Target, a plasmid stabilization protein from Anaerolineae (possibly one domain of it): MGYYNIEVDKEVCKDIRRLPGSIRQRVWKAIRSLENNITPHNSKELDTEKAGIQLDADSKLYRIRIGVWRIIYFVEEDYQQVSVLGVRKRPPYQYDDLKKLFDRIQ

Starting antibody Fv: VH: EVQLVESGGGLVQPGGSLRLSCAASGFTISNRSLSWVRQAPGKGLEWVSLISVLSKAFYADSVKGRFIISRDNSKNTLYLQMNSLRAEDTAVYYCARLRVKRPNAVWGQGTTVTVSS VL: DIQLTQSPSFLSASVGDRVTITCRASQGVNPILAWYQQKPGKAPKLLIYGTSSLQSGVPSRFSGSGSGTEFKLTISSLQPEDFATYYCQQLSNNGQATFGQGTRLEIK

The two are predicted to dock like this:
Amino acid sequence: MGYYNIEVDKEVCKDIRRLPGSIRQRVWKAIRSLENNITPHNSKELDTEKAGIQLDADSKLYRIRIGVWRIIYFVEEDYQQVSVLGVRKRPPYQYDDLKKLFDRIQ
Amino acid sequence: EVQLVESGGGLVQPGGSLRLSCAASGFTISNRSLSWVRQAPGKGLEWVSLISVLSKAFYADSVKGRFIISRDNSKNTLYLQMNSLRAEDTAVYYCARLRVKRPNAVWGQGTTVTVSS
Amino acid sequence: DIQLTQSPSFLSASVGDRVTITCRASQGVNPILAWYQQKPGKAPKLLIYGTSSLQSGVPSRFSGSGSGTEFKLTISSLQPEDFATYYCQQLSNNGQATFGQGTRLEIK
Repeated sequence: MGYYNIEVDKEVCKDIRRLPGSIRQRVWKAIRSLENNITPHNSKELDTEKAGIQLDADSKLYRIRIGVWRIIYFVEEDYQQVSVLGVRKRPPYQYDDLKKLFDRIQ
Repeated sequence: EVQLVESGGGLVQPGGSLRLSCAASGFTISNRSLSWVRQAPGKGLEWVSLISVLSKAFYADSVKGRFIISRDNSKNTLYLQMNSLRAEDTAVYYCARLRVKRPNAVWGQGTTVTVSS
Repeated sequence: DIQLTQSPSFLSASVGDRVTITCRASQGVNPILAWYQQKPGKAPKLLIYGTSSLQSGVPSRFSGSGSGTEFKLTISSLQPEDFATYYCQQLSNNGQATFGQGTRLEIK
């Protein structure tokens, strides 16, 4: 069992603070839990090829589901790093939004 | 082809400063964490610093407060600003994309920093 | 912090010999290790990743094994080009790399 270091983008921190109070707490709890489990039962690996995102073999893009909200996060397995890139409402979340989100942290 | 090329090493007096550069080609530095590793003459490898995808910096205790890792994504270049240099900072400095679970680690050729009167 | 201790620190051997280098971790929670070869004036070269997986282009005489706190690099039949310094490496969860102190393999 390895622990991951969790980083949250500054814009994502602002977005989380704007969430309704009970959702905000659940989102933070889910993010902190990624330290111990990067693929909880409510996670899904995102299709980076369809999003036009090219990643190193070491890296994967995921989302976790909390009600109507999705937490988008990037994992580097060799470095044991998790980078939280965004919080989005489903729908109308789409593949070009994923690419824009990923590119924004660039 | 994936490549890292360091530059900026040289001779500097104790208390001085020096900025190292690491130009990357064949991959985008903003998509992954990158590290600086050093090796003093006749000694082993010592991790120095890492910059994350979100630009968070991590440092070995021996350099914390004196060294600053950064990057310029538009130039695809990693930097190490070394301040308050000491004789024990004398080493070859490598930038690296490290691996442990997966293949194809990438190391530059290294750049030599000598801290001496 | 995890410390990696290699043994032996120096090893003298002849071409054709079988040699084993041991890397011991101070804690048994990271079962995944990499091995590097370094020749004078050169950057380290990855030999083994994932404890036992051979990097592309590395001769099959190199192998890795181990788990828990003890890991081994084995060279089944030494060749002249194998005389170098060898390092084990792991990555911790804060992104810090830890290297063994090295094993210098010399010609007898």

The site is a largely acidic surface made up of target strands around E7, F74 and S83, the stretch from E76 to Q81, a loop carrying D56 and D58, and the C-terminal end from F102 to Q106. The heavy chain supplies most of the starting contacts, while light-chain CDR-L3 lies against target D78, Y79 and Q80. Numbering runs sequentially along each chain and follows no antibody scheme.

All structures and binding effects here are predictions from computer-modelled interfaces, not measurements. Each variant is built on and compared with the reference, the best design so far, which at first is the starting Fv.

Light-chain L91N leaves predicted binding essentially unchanged. The leucine in CDR-L3 rests against target D78 and Y79, whereas the asparagine hydrogen-bonds to the D78 backbone. The polar contact may roughly make up for the lost packing. The swap is not kept.

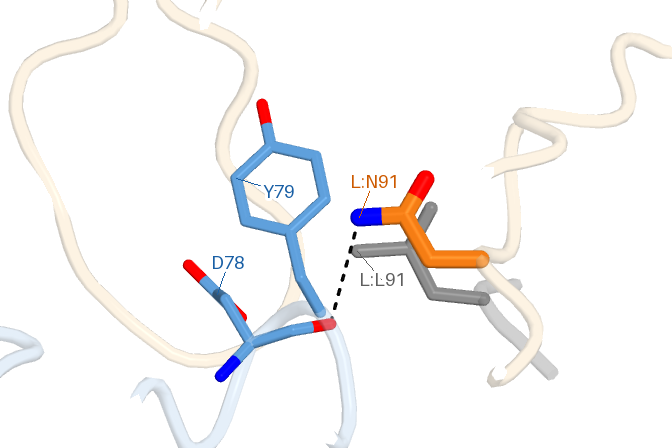
Light-chain L91N beside target D78 and Y79, with the old side chain gray, the new one orange and target residues blue. These views use one predicted model apiece and draw its polar contacts as dashes; the text follows the consensus of the predictions, so the two can differ.

With heavy-chain V53N, predicted binding is greatly reduced. The valine in CDR-H2 packs against target F74, and the asparagine keeps that contact while adding a hydrogen bond to target S83. An amide is costly to strip of water, so a likely reading is that one new bond does not pay for placing it against an aromatic ring. The reference stays.

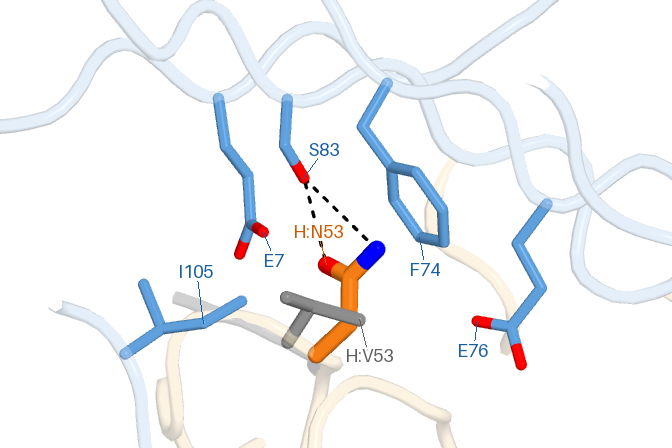
Heavy-chain V53N among target E7, F74, E76, S83 and I105.

Heavy-chain R32K and V53G together reduce predicted binding. In CDR-H1, the lysine still touches target D56 but lacks the arginine's salt bridge, despite having the same charge. The glycine gives up the packing on target F74 and makes a backbone hydrogen bond to target E76. Either loss could be responsible, and neither swap is kept.

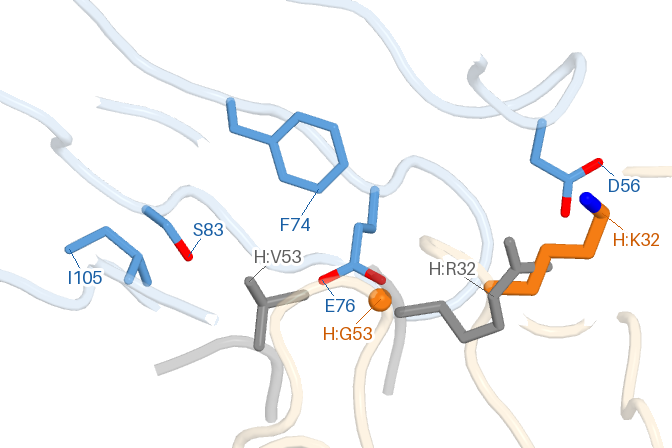
Heavy-chain R32K and V53G with target D56, F74, E76, S83 and I105.

Heavy-chain L54E sharply reduces predicted binding. The leucine in CDR-H2 nestles among target E7, V8, D9, S83 and I105, while the glutamate variant cannot be placed on the target with confidence. Its contacts are therefore unknown, but a carboxylate would plausibly suit neither the nonpolar surfaces nor the nearby acids. The leucine is retained.

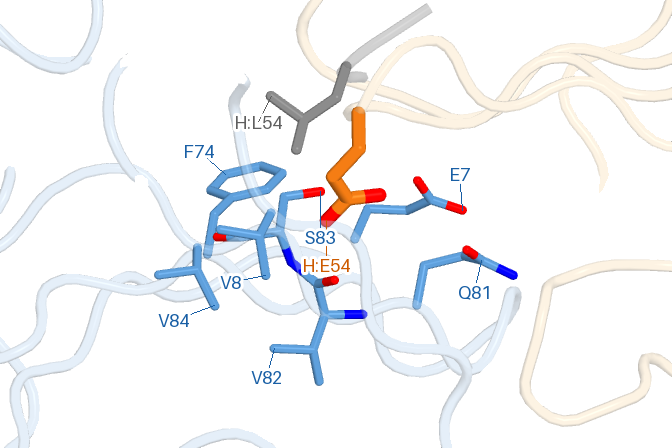
Heavy-chain L54E, laid onto the reference pose, with target E7, V8, F74 and Q81 to V84.

Pairing heavy-chain K56E with light-chain V29S also leaves predicted binding greatly reduced. The lysine in CDR-H2 lies against target E7, and the valine in CDR-L1 has no consistent target contact. No reliable binding arrangement emerges for the variant. Repulsion between the new glutamate and target E7 is a reasonable suspect, though the serine could also disturb its own loop. Both swaps are dropped.

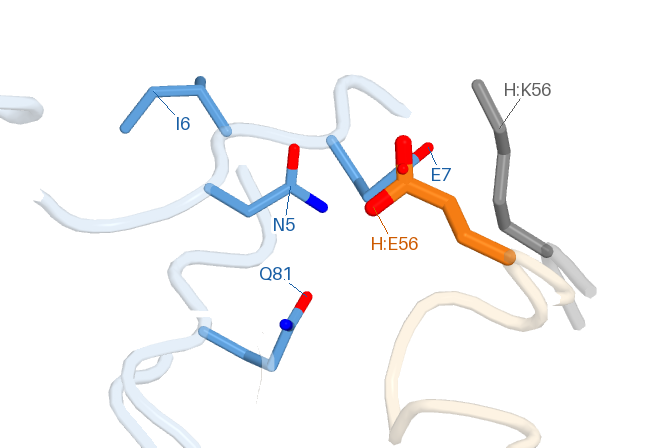
Heavy-chain K56E, laid onto the reference pose, near target N5, I6, E7 and Q81.

Predicted binding is about the same with heavy-chain S30N and F58I. The asparagine in CDR-H1 reproduces the serine's hydrogen bond and packing with target Q106. In CDR-H2, the phenylalanine only grazes target N5, E7 and Q81, and the isoleucine has no lasting contact. Preserving one interaction and removing a marginal one fits the neutral result, and the reference is unchanged.

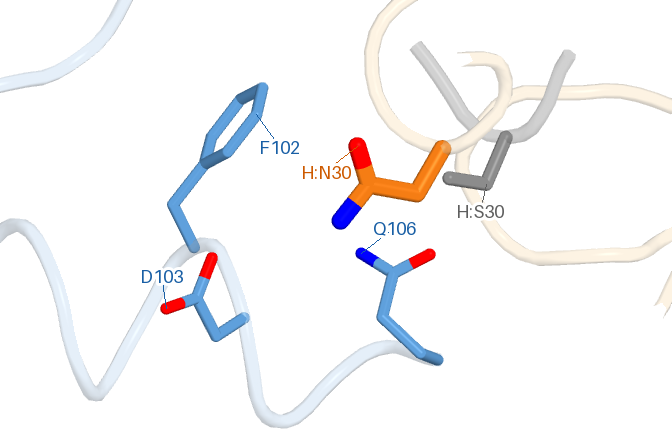
Heavy-chain S30N next to target F102, D103 and Q106.

The combination of heavy-chain R32E and F58P reduces predicted binding. The glutamate still touches target D56, but like charges now meet where there was a salt bridge. The proline loses the phenylalanine's faint contacts and may strain the backbone. The charge reversal is the more obvious explanation, although this variant cannot separate the two. Neither is carried forward.

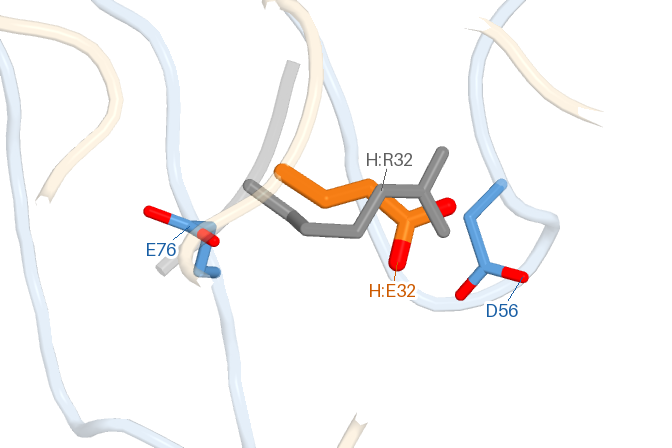
Heavy-chain R32E near target D56 and E76.

Heavy-chain K56S with light-chain L91A improves predicted binding. The serine hydrogen-bonds to target E7, where the lysine only packed, and the alanine touches target Y79 and Q80 instead of D78 and Y79. Heavy-chain CDR-H3 also gains contacts: L98 with target Y79, K101 with target E77, and a salt bridge from R99 to target D78. Light-chain N93 loses some of its own. The smaller side chains may let the loops settle differently, but the credit belongs to the pair. This variant becomes the reference.

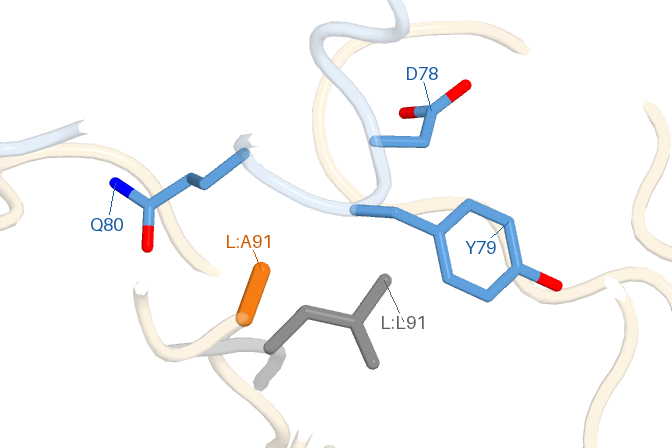
Light-chain L91A against target D78, Y79 and Q80.

On the new reference, heavy-chain R32Y greatly reduces predicted binding. The tyrosine packs against target D56 and hydrogen-bonds to it, but the salt bridge is gone, and light-chain A91 and S92 lose contact with target Q80. Lysine, glutamate and tyrosine all give up this bridge, which suggests that arginine's charge and reach both matter. Charge alone does not explain why the neutral ring fares so poorly, so its bulk may contribute. The arginine stays.

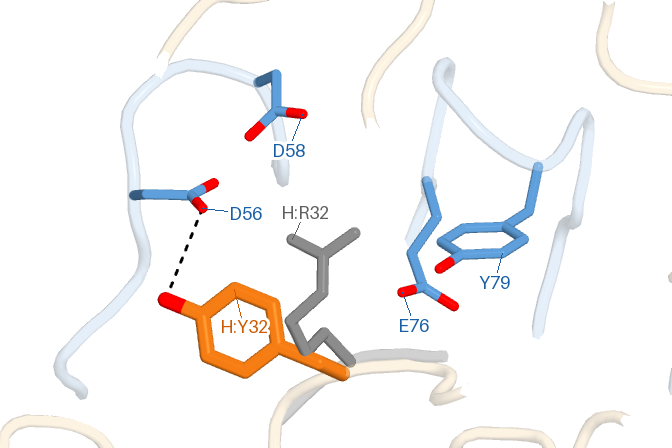
Heavy-chain R32Y with target D56, D58, E76 and Y79.

Predicted binding is reduced by heavy-chain L50K together with light-chain G95L. Like the leucine in CDR-H2, the lysine packs against target Y79, and it adds hydrogen bonds to the Y79 backbone and target Q81. In CDR-L3, the leucine loses the glycine's slight touch on Q81, while light-chain A91 slips off Y79. Burying a charge or stiffening the loop could outweigh the new bonds. Both swaps are discarded.

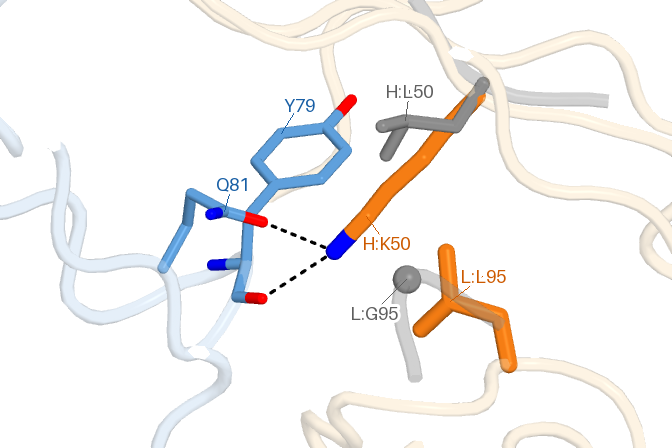
Heavy-chain L50K and light-chain G95L beside target Y79 and Q81.

A variant combining heavy-chain V53A and S56T with light-chain N30D and A91H shows strongly reduced predicted binding. The alanine still reaches target F74, and the threonine preserves the hydrogen bond to target E7. The aspartate in CDR-L1 loses the asparagine's hydrogen bond to target Q80. The histidine packs against target D78 and Y79 and bonds to the D78 backbone, but leaves Q80, as does light-chain S92. The weaker hold on Q80 may matter, yet no single swap can be blamed, and none is kept.

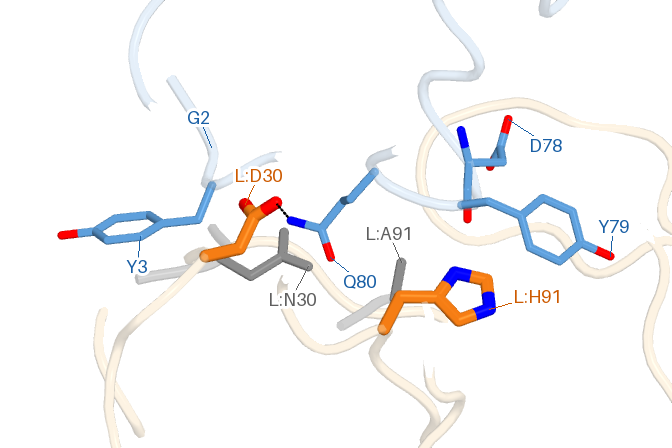
Light-chain A91H and N30D with target G2, Y3, D78, Y79 and Q80.

Heavy-chain R97G reduces predicted binding. The arginine at the base of CDR-H3 forms a salt bridge with target D56, whereas the glycine merely brushes target Y79. Hydrogen bonds from light-chain N30 and S92 to target Q80 disappear too. The missing charge pair probably contributes, perhaps along with a floppier loop, and the reference stands.

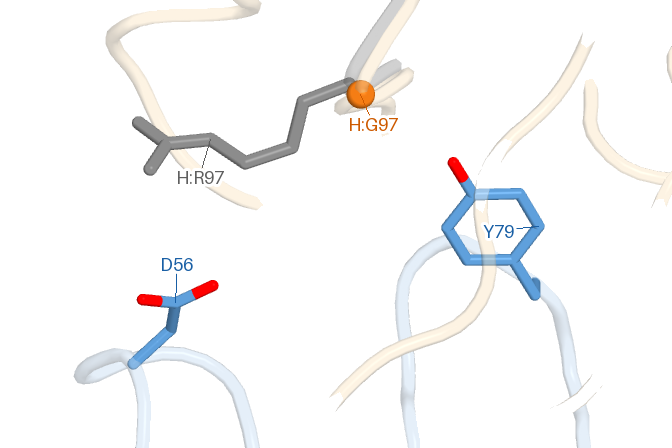
Heavy-chain R97G near target D56 and Y79.

Light-chain Q27R and N93T leave predicted binding effectively unchanged. The glutamine in CDR-L1 has no stable contact, and the arginine only skims target M1. In CDR-L3, the asparagine hydrogen-bonds with target G2 and Q80 and packs against Y3 and Y4. The threonine instead packs against G2 and Y3 and makes a backbone hydrogen bond with target N5. This edge of the interface seems to accept either arrangement, and the swaps are not adopted.

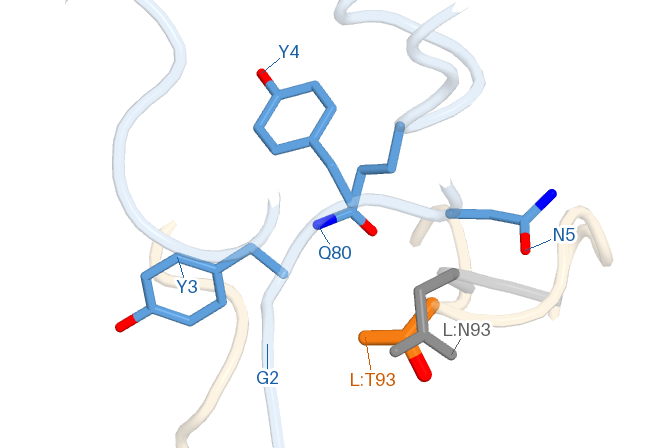
Light-chain N93T with target G2, Y3, Y4, N5 and Q80.

Predicted binding is improved by heavy-chain R102S. The arginine in CDR-H3 stretches across target A57, D58 and D78 and hydrogen-bonds to the A57 backbone, but forms no salt bridge. The serine keeps the backbone hydrogen bond to D78 and adds another through its hydroxyl, while heavy-chain R32 and A96 gain contacts with target Y79. A short donor apparently serves better here than a long, flexible cation, even beside acids. This variant is the new reference.

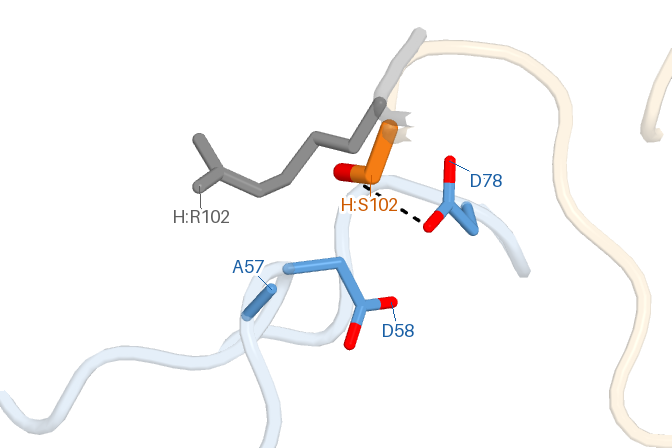
Heavy-chain R102S with target A57, D58 and D78.

Heavy-chain S30G plus S33I, both in CDR-H1, gives reduced predicted binding. The glycine loses the hydrogen bond to target Q106. The isoleucine keeps the backbone bond to target E76 and packs against E76, Y79 and Q81, but cannot replace the serine's side-chain bond to E76. Salt bridges to target D58 and E76 also shift from heavy-chain R32 to R97. The lost hydroxyls are a plausible cause, though their shares are unknown, and both serines stay.

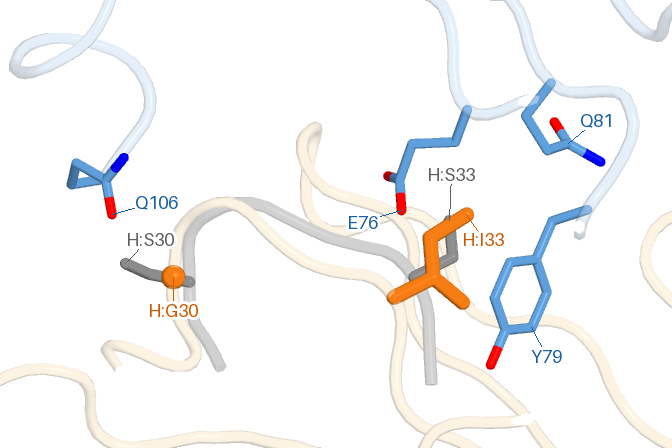
Heavy-chain S33I and S30G with target E76, Y79, Q81 and Q106.

With heavy-chain N31Y, S52N and R99K and light-chain I32Y, predicted binding is improved. The tyrosine in CDR-H1 keeps the contact with target F102 and adds packing against I53, while the hydrogen bond to the target Q54 backbone passes from heavy-chain N31 to R32. The asparagine in CDR-H2 preserves the serine's bond to target E7. The lysine in CDR-H3 retains salt bridges to target D56 and D58 but only packs against D78. Light-chain position 32 has no persistent contact before or after. Extra hydrophobic packing by heavy-chain Y31 is an attractive explanation, but no variant isolates it. All four swaps are kept.

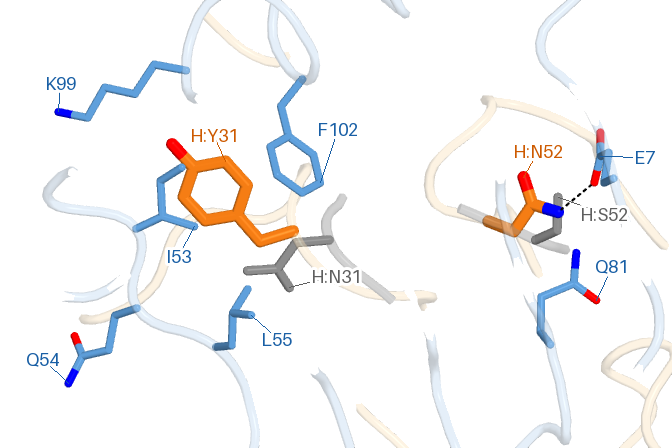
Heavy-chain N31Y and S52N with target E7, I53, Q54, L55, Q81, K99 and F102.

That variant is the best overall, with a confidently modelled interface and predicted binding greatly improved over the start. It carries heavy-chain N31Y, S52N, K56S, R99K and R102S, and light-chain I32Y and L91A.

Final Fv: VH: EVQLVESGGGLVQPGGSLRLSCAASGFTISYRSLSWVRQAPGKGLEWVSLINVLSSAFYADSVKGRFIISRDNSKNTLYLQMNSLRAEDTAVYYCARLKVKSPNAVWGQGTTVTVSS VL: DIQLTQSPSFLSASVGDRVTITCRASQGVNPYLAWYQQKPGKAPKLLIYGTSSLQSGVPSRFSGSGSGTEFKLTISSLQPEDFATYYCQQASNNGQATFGQGTRLEIK

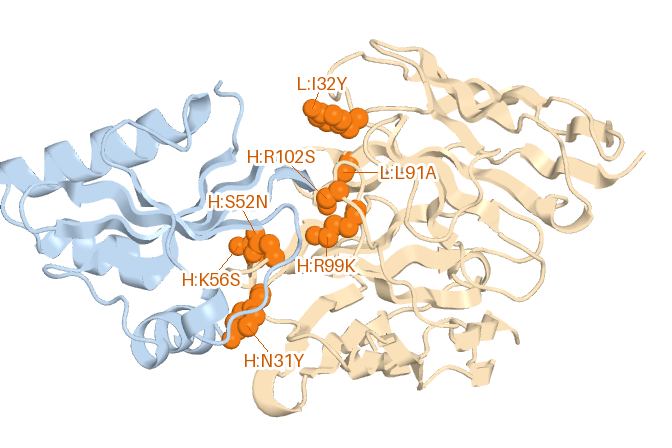
The final complex, with the target pale blue, the binder pale orange and side chains that differ from the start shown as orange spheres.

For this target, the predictions favor positive charge where it forms salt bridges with the D56 and D58 loop: arginine at heavy-chain 32 and 97, and lysine or arginine at 99. They favor nonpolar side chains at heavy-chain V53 and L54, against target F74 and I105, and probably at L50, against target Y79. A small hydrogen-bond donor is preferred at heavy-chain 102, facing target D78, where the CDR-H3 backbone also binds.

Evidence from combined swaps is less certain. It points to small polar residues at heavy-chain 33 for target E76 and at 52 and 56 for target E7, an aromatic at heavy-chain 31 for target I53 and F102, and a small residue at light-chain 91. Heavy-chain 58 and light-chain 27 and 93 appear to allow some variation.

The predictions argue against acidic side chains near target E7, D9 or D56, polar ones at heavy-chain 53 and 54, and replacing the arginines that pair with D56 from heavy-chain 32 and 97. An added hydrogen bond is not enough in these models when it comes at the price of a salt bridge or a good nonpolar fit.